# Side-chain swaps in an antibody against a phage head-tail connector

The antibody studied here covers a largely helical surface of a phage gp6-like head-tail connector protein from Collinsella. Lysines and arginines near the target's N-terminus line one side, next to a stretch of small, aliphatic and aromatic residues. All structures and binding effects described here are predicted by computation, and none is measured.

Target sequence: MALVDKVRRKLRVIYRDDEVNERIDEIMEQADSDLRSMLGITEHSFTFEDGGTEQALFLAYCFYEWNDALDDFEVNYAEKIAKCRDRWLAVEYAQKAASAEL

Starting antibody Fv: VH: QVQLVQSGAEVKKPGASVKVSCKASGYIDPIDSINWVRQATGQGLEWMGGMYPNGINTGYAQKFQGRVTMTTNTAISTAYMELSSLRSEDTAVYYCVRESFLELEDGVLELFDPWGQGTLVTVSS VL: QSVLTQPPSASGTPGQRVTISCSGSSSNIGVGDVSWYQQLPGTAPKLLIYSNNYRPSGVPDRFSGSKSGTSASLAIGGLQSEDEADYYCAAGDSSSQIALVFGGGTRLTVL

Folding the sequences together gives this model.
């Protein structure tokens, strides 16, 4: 199941009109941008299609934004966000160490 | 892990209402939902609707629109399904089930687990 | 009546491999994930397979699921007497707000 289909299913959205599709696209673009910043994701090759904690946070973000409850997202997912951010810091450190050896 | 425990069997007359409870014995993630599925005697399974812990409705199956109401009481970790204007064909076992997500490296996967033990509702004149 | 089509019955002898088919459409199995449930007599359904081919903890590896196009299959290898139950497939449906559409169920008899 593609990520956009997981989002639509989580939101229980069956409508296919342009206005609904545009709103979902806007939320997904916002989620992508905001979560990359919150999690410290600097790799352009990364995609939220790849599952794991990042995809779970993406789905949760979209759910909260769709229900006009985004203010509560960071509070409710603070631990999951922190753990994910720590992992991305370790990735950045490993990349810097590898580049220094080259 | 999470267990779902339902209220006991009910016997109702046609035209009455029934309210079935489903108590969770553990943490339910705010984006997980409690869903209701029924099974008439000797027949298959039928999804009725769902509700999030925060009171957001996931939708009702069209067949039950106008007759079903689902609610939550988060203080006691309990979901409710109320079905009104009962008919004899509403005789069934009513199950609650959690919809949740498992985080794997290759995907976030949806699952419907656990199920409550079921509540028999008998509608007879 | 059921949105997904299953054979109403299946049978096998202990040690055999049995398959149960589930046929749907482009709006459910074609785009959504398939799950399978085992229902022993007098009990609630139990999750057997989720996301087409994943087993939850505690489900033996002789149970396997697969999906192709708009159809799915449950395979039970090394058939045992305790496998005698009803089996239901389910999937999401992109054309409705229904969380799961179900098959009509397959009654498996172990001879």
């Amino acid at each position: 199941m593609a990520l956009v289909d997981k989002v639509r299913r989580k939101l229980r959205v069956i409508y296919r009109d342009d206005e609904v599709n545009e709103r979902i696209d806007e939320i997904m673009e916002q989620a992508d941008s905001d979560l990359r910043s919150m999690l410290g994701i600097t790799e352009h090759s990364f995609t939220f299609e790849d599952g794991g904690t990042e995809q779970a946070l993406f789905l949760a973000y979209c759910f909260y934004e769709w229900n006009d409850a985004l203010d509560d997202f960071e509070v409710n997912y603070a631990e999951k966000i922190a753990k994910c951010r720590d992992r991305w810091l370790a990735v950045e450190y490993a990349q810097k160490a590898a580049s220094a050896e080259l | 892990q999470v267990q779902l425990v339902q209220s006991g069997a009910e016997v109702k007359k046609p035209g009455a209402s029934v309210k079935v409870s489903c108590k969770a014995s553990g943490y339910i993630d705010p984006i997980d939902s409690i869903n209701w599925v029924r099974q008439a005697t000797g027949q298959g399974l039928e999804w009725m609707g769902g509700m999030y812990p925060n009171g957001i409705n996931t939708g009702y199956a069209q067949k039950f629109q106008g007759r079903v109401t689902m609610t939550t009481n988060t203080a006691i970790s309990t979901a409710y399904m109320e079905l009104s204007s009962l008919r004899s064909e509403d005789t069934a076992v009513y199950y609650c089930v959690r919809e949740s997500f498992l985080e794997l490296e290759d995907g976030v996967l949806e699952l419907f687990d656990p199920w409550g033990q079921g509540t028999l509702v008998t509608v007879s004149s | 009546q059921s949105v997904l089509t299953q054979p109403p019955s299946a049978s096998g002898t202990p040690g055999q491999r049995v398959t149960i088919s589930c046929s749907g459409s482009s709006s459910n199995i074609g785009v959504g994930d398939v799950s399978w449930y085992q229902q022993l007599p007098g009990t609630a359904p139990k999750l057997l397979i989720y996301s087409n081919n994943y087993r939850p903890s505690g489900v033996p590896d002789r149970f396997s699921g697969s999906k192709s196009g708009t159809s799915a299959s449950l395979a039970i290898g090394g058939l045992q007497s305790e496998d005698e139950a009803d089996y239901y497939c389910a999937a999401g449906d992109s054309s409705s707000q229904i969380a799961l559409v179900f098959g009509g169920g397959t009654r498996l008899t172990v001879l």

Heavy- and light-chain residues carry the prefixes H: and L:, numbered sequentially along each chain; unprefixed residues belong to the target. Each mutant is built on and compared with the baseline, the best design so far.

## H:Glu105Lys, H:Gly107Ser and L:Ser94Val

This mutant has lysine in place of H:Glu105, serine in place of H:Gly107 and valine in place of L:Ser94. The heavy-chain pair skim the Asp50–Gly52 turn, while L:Ser94 grazes Ile14 and Arg16. It behaves in prediction as a severely compromised binder. No reliable pose emerges, and such light original contacts do not explain why.

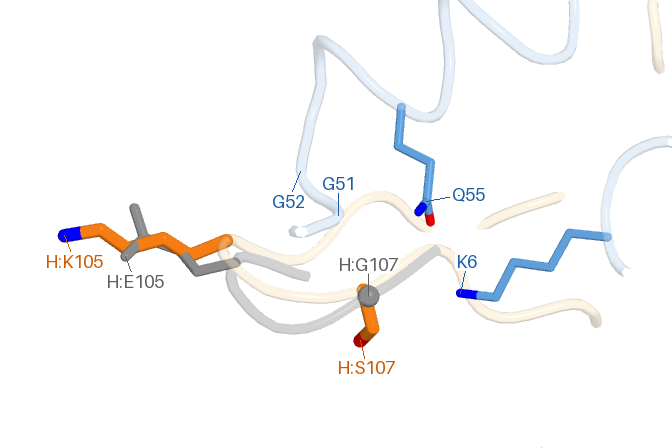
H:Gly107Ser and H:Glu105Lys near Lys6, Gly51, Gly52 and Gln55, with old side chains gray, new ones orange and target residues blue. Each close-up shows one of several predicted models, with close polar atoms joined by dashes; the text counts only contacts that most of the models share.

## H:Val108Glu, L:Gly92Asp and L:Gln97Phe

Glutamate stands in place of H:Val108, which packs against Gln55, Ala56 and Leu59. Aspartate replaces L:Gly92, beside Arg9, and phenylalanine replaces L:Gln97, which rests on Ile14. Against the baseline, the prediction is far worse. The complex cannot be placed confidently; burying a charge on a mostly nonpolar patch is one plausible cause.

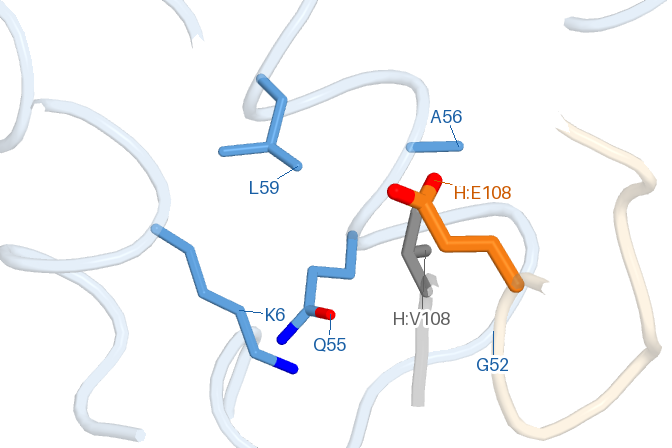
H:Val108Glu with Gln55, Ala56 and Leu59.

## H:Ile56Arg, H:Phe101Tyr and H:Gly107Pro

Arginine replaces H:Ile56, which leans on Asn67; tyrosine replaces H:Phe101, which packs against Lys10; and proline replaces H:Gly107 at the turn. Carrying these swaps, the antibody is predicted to bind worse than the baseline. The pose shifts, the arginine and proline find no lasting partner, and the tyrosine only brushes Lys10. H:Leu104 loses its backbone hydrogen bond to Gly52 and H:Val108 leaves Leu59, perhaps because proline distorts CDR-H3.

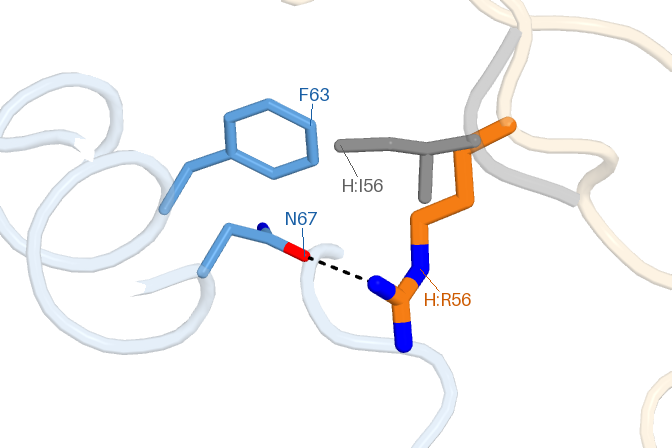
H:Ile56Arg near Phe63 and Asn67.

## H:Tyr52Val and L:Ala99Ser

Valine takes the place of H:Tyr52, which packs against Lys10 and Phe63 and hydrogen-bonds to the Lys10 backbone. Serine replaces L:Ala99, whose backbone bonds to Arg9. Predicted binding drops. Valine retains only Phe63, and the H:Leu104 bond to Gly52 goes. L:Ser99 keeps the Arg9 bond and, like H:Ser33, bonds to Arg12, but this apparently cannot offset leaving the Lys10 backbone without its partner.

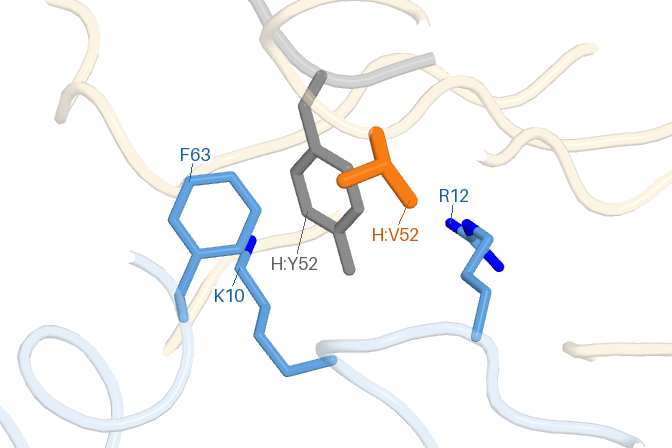
H:Tyr52Val with Lys10, Arg12 and Phe63.

## H:Ile31Lys, L:Asp33Asn and L:Ser94Asn

Lysine is put in place of H:Ile31, which sits against Lys10 and Ala60. Asparagines replace L:Asp33 and L:Ser94, which graze Met1 and the Ile14–Arg16 loop respectively. Relative to the baseline, the swaps make a much poorer predicted binder. No dependable pose results. The lysine is the likeliest cause, bringing positive charge into a nonpolar site beside Lys10.

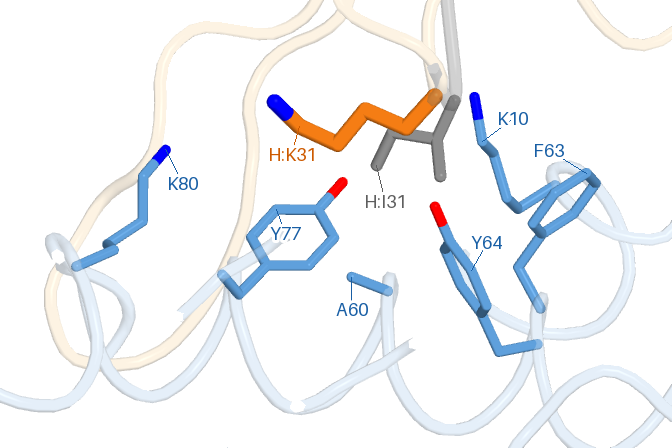
H:Ile31Lys among Lys10, Ala60, Phe63, Tyr64 and Tyr77.

## H:Thr58Pro and L:Ser94Tyr

Proline replaces H:Thr58, which lightly touches Arg12, and tyrosine replaces L:Ser94 near Ile14 and Arg16. The mutant behaves as a weaker binder in the model. Tyrosine packs against Met1 and Arg9, H:Ser33 bonds to Arg12 and H:Asn57 to Asn67, while proline makes no stable contact. These mostly added contacts do not explain the decline.

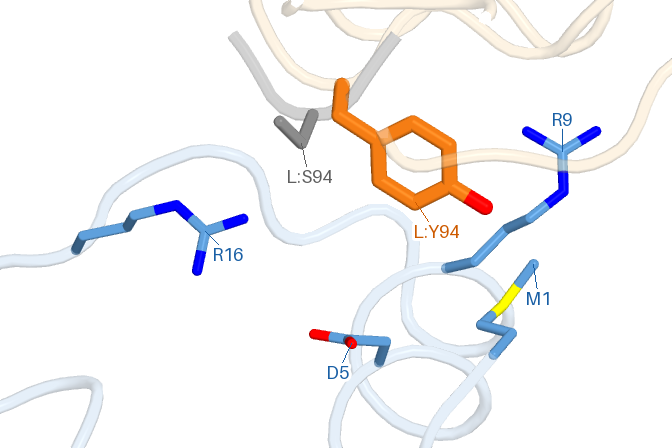
L:Ser94Tyr with Met1, Asp5, Arg9 and Arg16.

## H:Tyr52Ile and H:Glu99Trp

This mutant has isoleucine in place of H:Tyr52, the partner of Lys10 and Phe63, and tryptophan in place of H:Glu99, which forms a salt bridge with Arg12. The computed comparison comes out far worse, without a trustworthy pose. Neither new side chain can reproduce its predecessor's polar interaction, and either loss could matter.

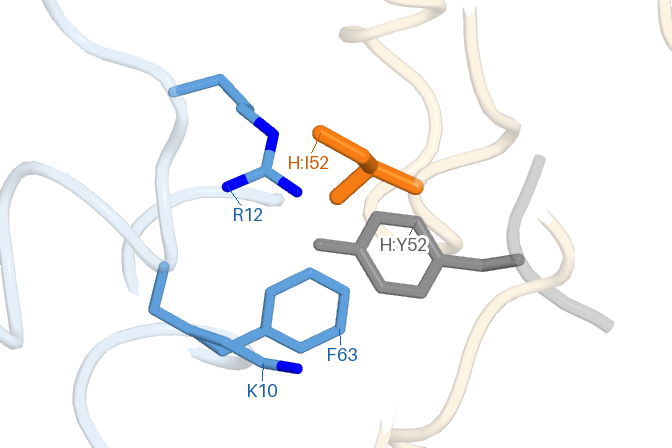
H:Tyr52Ile beside Lys10, Arg12 and Phe63.

## H:Ser100Gly

The sole swap is glycine in place of H:Ser100, a CDR-H3 residue with no persistent target contact. With it, the antibody is predicted to bind better, and this becomes the baseline. Glycine makes no lasting contact either, so the benefit is presumably indirect, perhaps through backbone angles that help the loop settle.

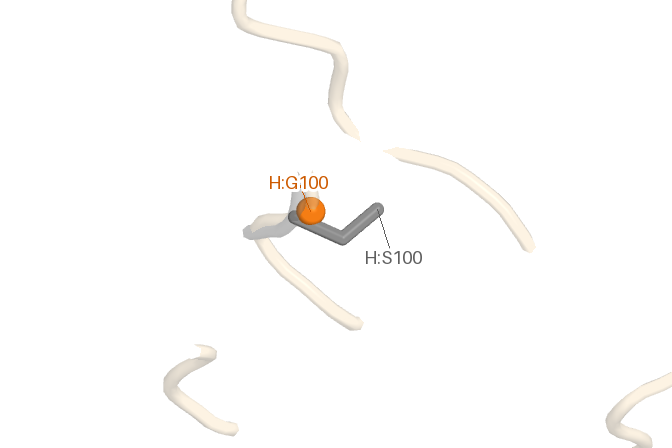
H:Ser100Gly, with no target residue near enough to draw.

## H:Ile56Lys and H:Glu103Asp

Lysine replaces H:Ile56, now packed against Phe63 and Asn67. Aspartate replaces H:Glu103, which lies on Gly52 and Ala56, hydrogen-bonds to Thr53 and pairs with Lys80. Modelled binding falls steeply, leaving no credible pose. As with arginine earlier, a positive charge may suit position 56 poorly, although the shortened acid could also contribute.

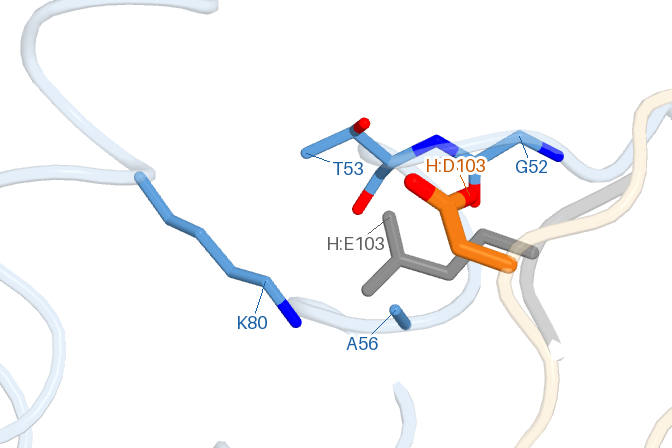
H:Glu103Asp with Gly52, Thr53, Ala56 and Lys80.

## H:Phe101Trp and L:Ser94Asn

Tryptophan goes in place of H:Phe101, which rests on Lys10, and asparagine in place of L:Ser94, which grazes Ile14. The pair makes a better predicted binder and is carried forward. Tryptophan spans Lys6, Arg9, Lys10 and Leu59, H:Asp32 gains a salt bridge to Lys10, and the asparagine stays peripheral. The larger ring probably helps by covering the aliphatic stems of the basic residues, though it is not tested alone.

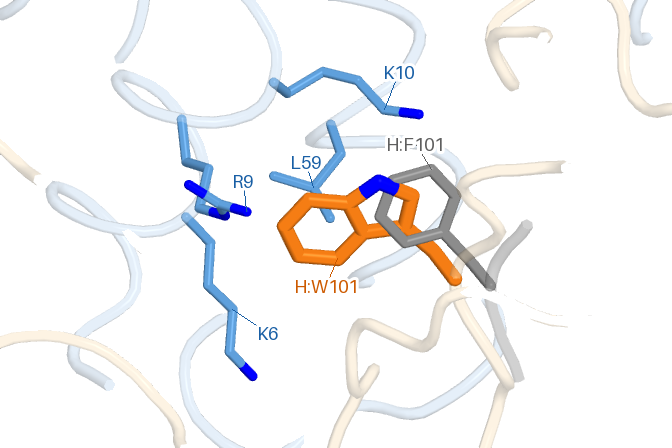
H:Phe101Trp with Lys6, Arg9, Lys10 and Leu59.

## H:Asp32Tyr and H:Asp106Leu

Tyrosine replaces H:Asp32, the salt-bridge partner of Lys10, and leucine replaces H:Asp106, which has no regular contact. The mutant is modelled as a badly compromised binder. Tyrosine engages nothing steadily and leucine just reaches Gly52. In a shifted pose, L:Gly92 and L:Asn94 engage Arg9, while H:Trp101 leaves Lys6 and Arg9 and H:Asp29 stops packing against Tyr77. Removing acids may weaken attraction to this basic surface.

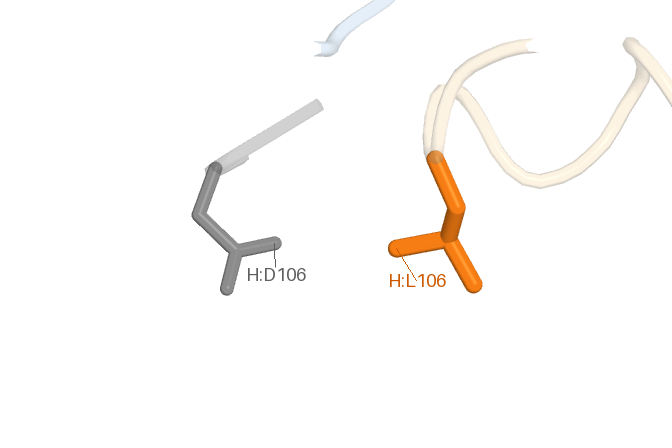
H:Asp106Leu, with no target residue within drawing range.

## H:Asp29Glu, H:Gly107Ser and L:Ala99Gly

Glutamate stands in place of H:Asp29, which packs against and hydrogen-bonds to Tyr77. Serine replaces H:Gly107, near Gly51 and Gln55, and glycine replaces L:Ala99, backbone-bonded to Arg9. The prediction is about equal, so the baseline stands. Glutamate only brushes Tyr77, serine skims the turn, and glycine preserves the Arg9 bond, which needs no side chain. New Arg12 contacts from H:Ser33 and H:Thr58 may balance the loss of the H:Asp32 salt bridge.

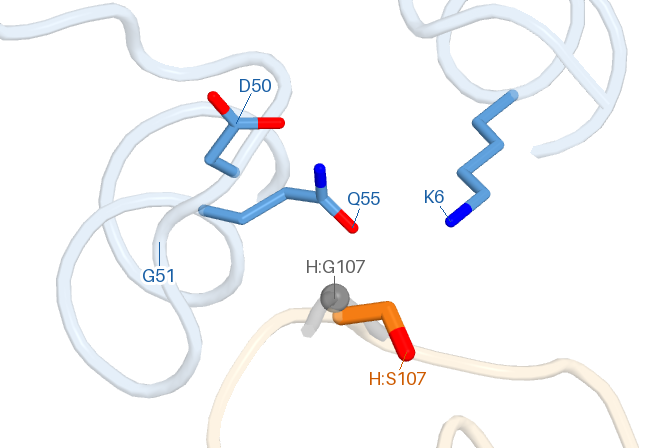
H:Gly107Ser near Lys6, Asp50, Gly51 and Gln55.

## H:Tyr52Val and L:Asp33Arg

Valine again replaces H:Tyr52, which contacts Phe63 and the Lys10 backbone, while arginine replaces L:Asp33 at the edge of Met1. Carrying both, the antibody is expected to bind far worse. Its pose is unresolved. Valine cannot supply the tyrosine's hydrogen bond, and reversing a charge near the basic helix may add repulsion.

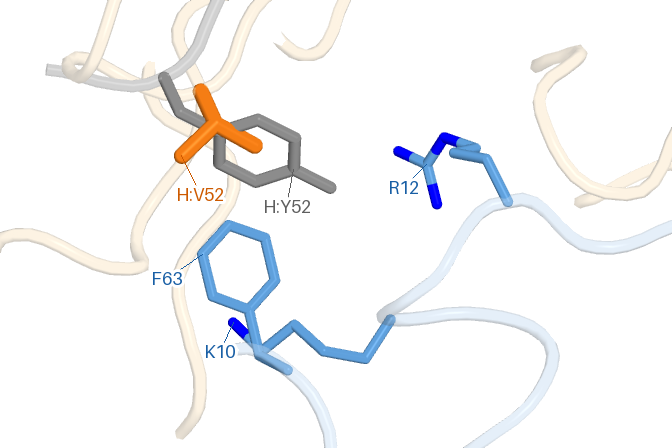
H:Tyr52Val near Lys10, Arg12 and Phe63.

## H:Ile31Val, H:Val108Ile and H:Leu109Ala

Valine replaces H:Ile31, nestled among Lys10, Ala60, Phe63 and Tyr64. Isoleucine replaces H:Val108, on Gln55, Ala56 and Leu59, and alanine replaces H:Leu109, which grazes Lys6. Predicted binding drops sharply. Positions 31 and 108 keep their partners, but alanine loses touch with the target, and H:Trp101 and H:Glu110 stop packing against Arg9. The contacts explain little of so large a fall; the leucine may support the loop from within.

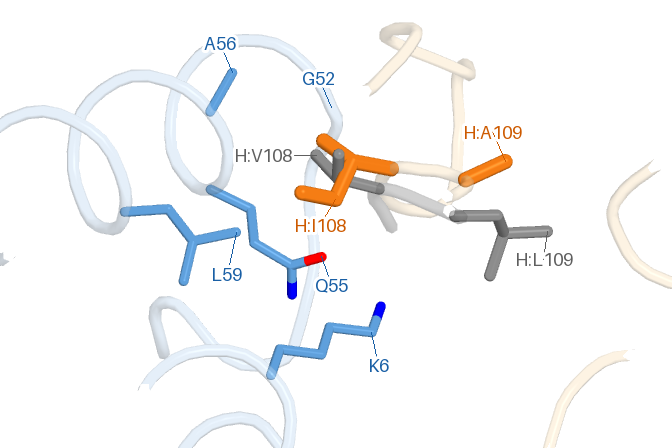
H:Val108Ile and H:Leu109Ala with Lys6, Gln55, Ala56 and Leu59.

## H:Asn35Tyr and H:Glu110Gly

This mutant has tyrosine in place of H:Asn35, marginally touching Arg12, and glycine in place of H:Glu110, which packs and forms a salt bridge with Arg9. Relative to the baseline, it is a far poorer predicted binder. Tyrosine remains marginal, glycine loses Arg9, and the L:Ala99 bond to Arg9 also disappears. Releasing that arginine probably outweighs new contacts with Asp50 and Ile14.

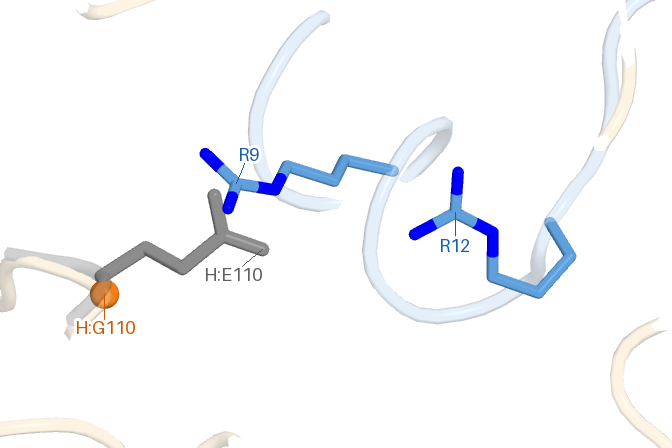
H:Glu110Gly with Arg9 and Arg12.

## H:Ser33Glu, H:Tyr52Gly and L:Asn94Leu

Glutamate takes the place of H:Ser33, which grazes Arg12. Glycine replaces H:Tyr52, the partner of Phe63 and the Lys10 backbone, and leucine replaces L:Asn94, near Ile14 and Arg16. The mutant behaves as an improved binder in prediction and becomes the baseline.

H:Glu33 forms a salt bridge with Arg12, while leucine stays peripheral. Glycine has no steady contact, but H:Asn57 now bonds to the Lys10 backbone and to Arg12. Glycine may open room for this substitute in a way that valine and isoleucine do not, though no swap is isolated. The gain survives losing the H:Asp32 salt bridge and some packing on Arg9 and Leu59.

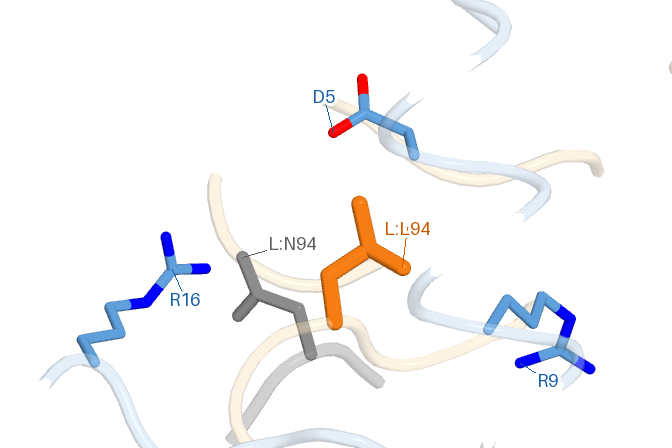
L:Asn94Leu near Asp5, Arg9 and Arg16.

## H:Asn35Asp and H:Glu103Thr

Aspartate replaces H:Asn35, at the fringe of Arg12, and threonine replaces H:Glu103, which contacts Gly52, Thr53, Ala56 and Lys80. The computed result is roughly equivalent, leaving the baseline unchanged. Aspartate stays at the fringe, threonine keeps only Gly52, and H:Val108 regains Leu59. The Lys80 salt bridge thus appears dispensable here.

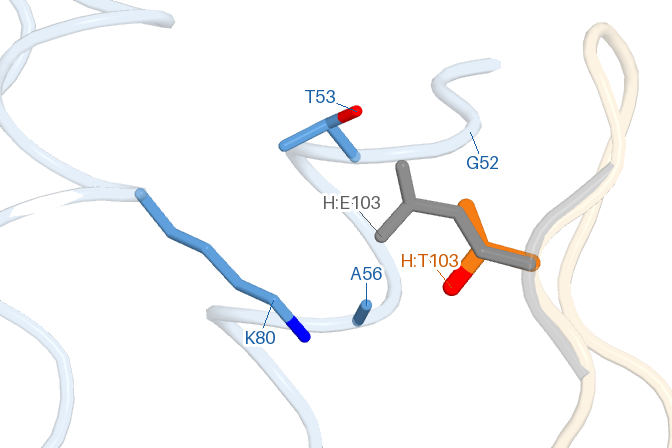
H:Glu103Thr with Gly52, Thr53, Ala56 and Lys80.

## H:Gly52Phe and L:Gly92Trp

Phenylalanine goes in place of H:Gly52, which makes no steady contact, and tryptophan in place of L:Gly92, which brushes Arg9. With these swaps, the antibody is predicted to bind much worse. Phenylalanine packs against Lys10 and Phe63, tryptophan against Arg9 and Arg12, and L:Ile98 against Arg12 through Ile14. However, H:Asn57 loses its hydrogen bonds and H:Trp101 leaves Lys6. The added bulk seems to displace more valuable interactions.

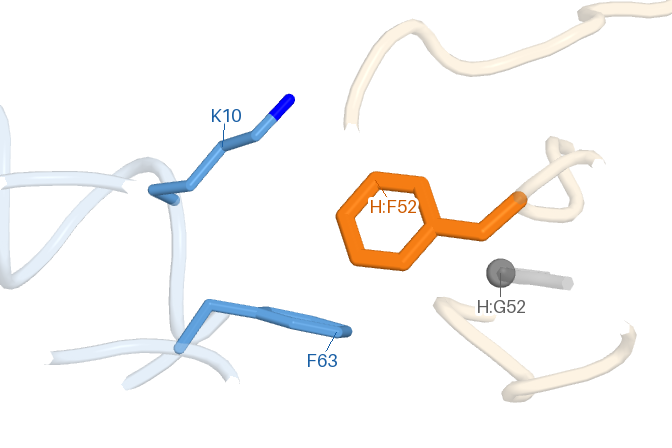
H:Gly52Phe with Lys10 and Phe63.

## The resulting design and the target's preferences

The best design carries H:Glu33, H:Gly52, H:Gly100, H:Trp101 and L:Leu94. It is predicted to bind far better than the starting antibody, with a confidently modelled interface.

Final antibody Fv: VH: QVQLVQSGAEVKKPGASVKVSCKASGYIDPIDEINWVRQATGQGLEWMGGMGPNGINTGYAQKFQGRVTMTTNTAISTAYMELSSLRSEDTAVYYCVREGWLELEDGVLELFDPWGQGTLVTVSS VL: QSVLTQPPSASGTPGQRVTISCSGSSSNIGVGDVSWYQQLPGTAPKLLIYSNNYRPSGVPDRFSGSKSGTSASLAIGGLQSEDEADYYCAAGDLSSQIALVFGGGTRLTVL

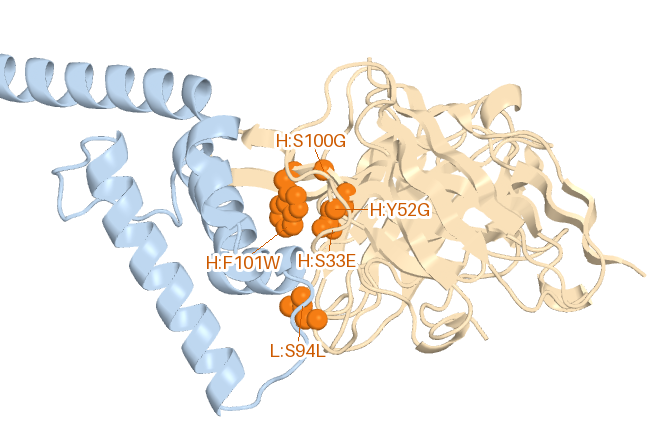
The final complex, with the target pale blue, the antibody pale orange and side chains that differ from the start as orange spheres.

The predictions favor meeting the target's basic residues with both charge and packing: glutamates at H:33 and H:99 for Arg12, glutamate at H:110 for Arg9, and tryptophan at H:101 across Lys6, Lys10 and Leu59. They also favor a hydrogen-bond partner for the Lys10 backbone, supplied by H:Tyr52 or, with glycine there, by H:Asn57.

On the adjoining surface, the favored residues are aliphatic: H:Ile31 against Ala60, Phe63 and Tyr64, H:Ile56 against Phe63 and Asn67, and H:Val108 against Gln55 and Ala56. Glycine at H:100 helps without direct contact, whereas H:29, H:103 and L:94 appear more permissive.

Since most swaps come in groups, the warnings are tentative. The predictions disfavor charges at those aliphatic positions, proline at H:58 or H:107, nonpolar bulk at H:52 or L:92, trimming H:Leu109, and removing the acids that hold Arg9 and Arg12.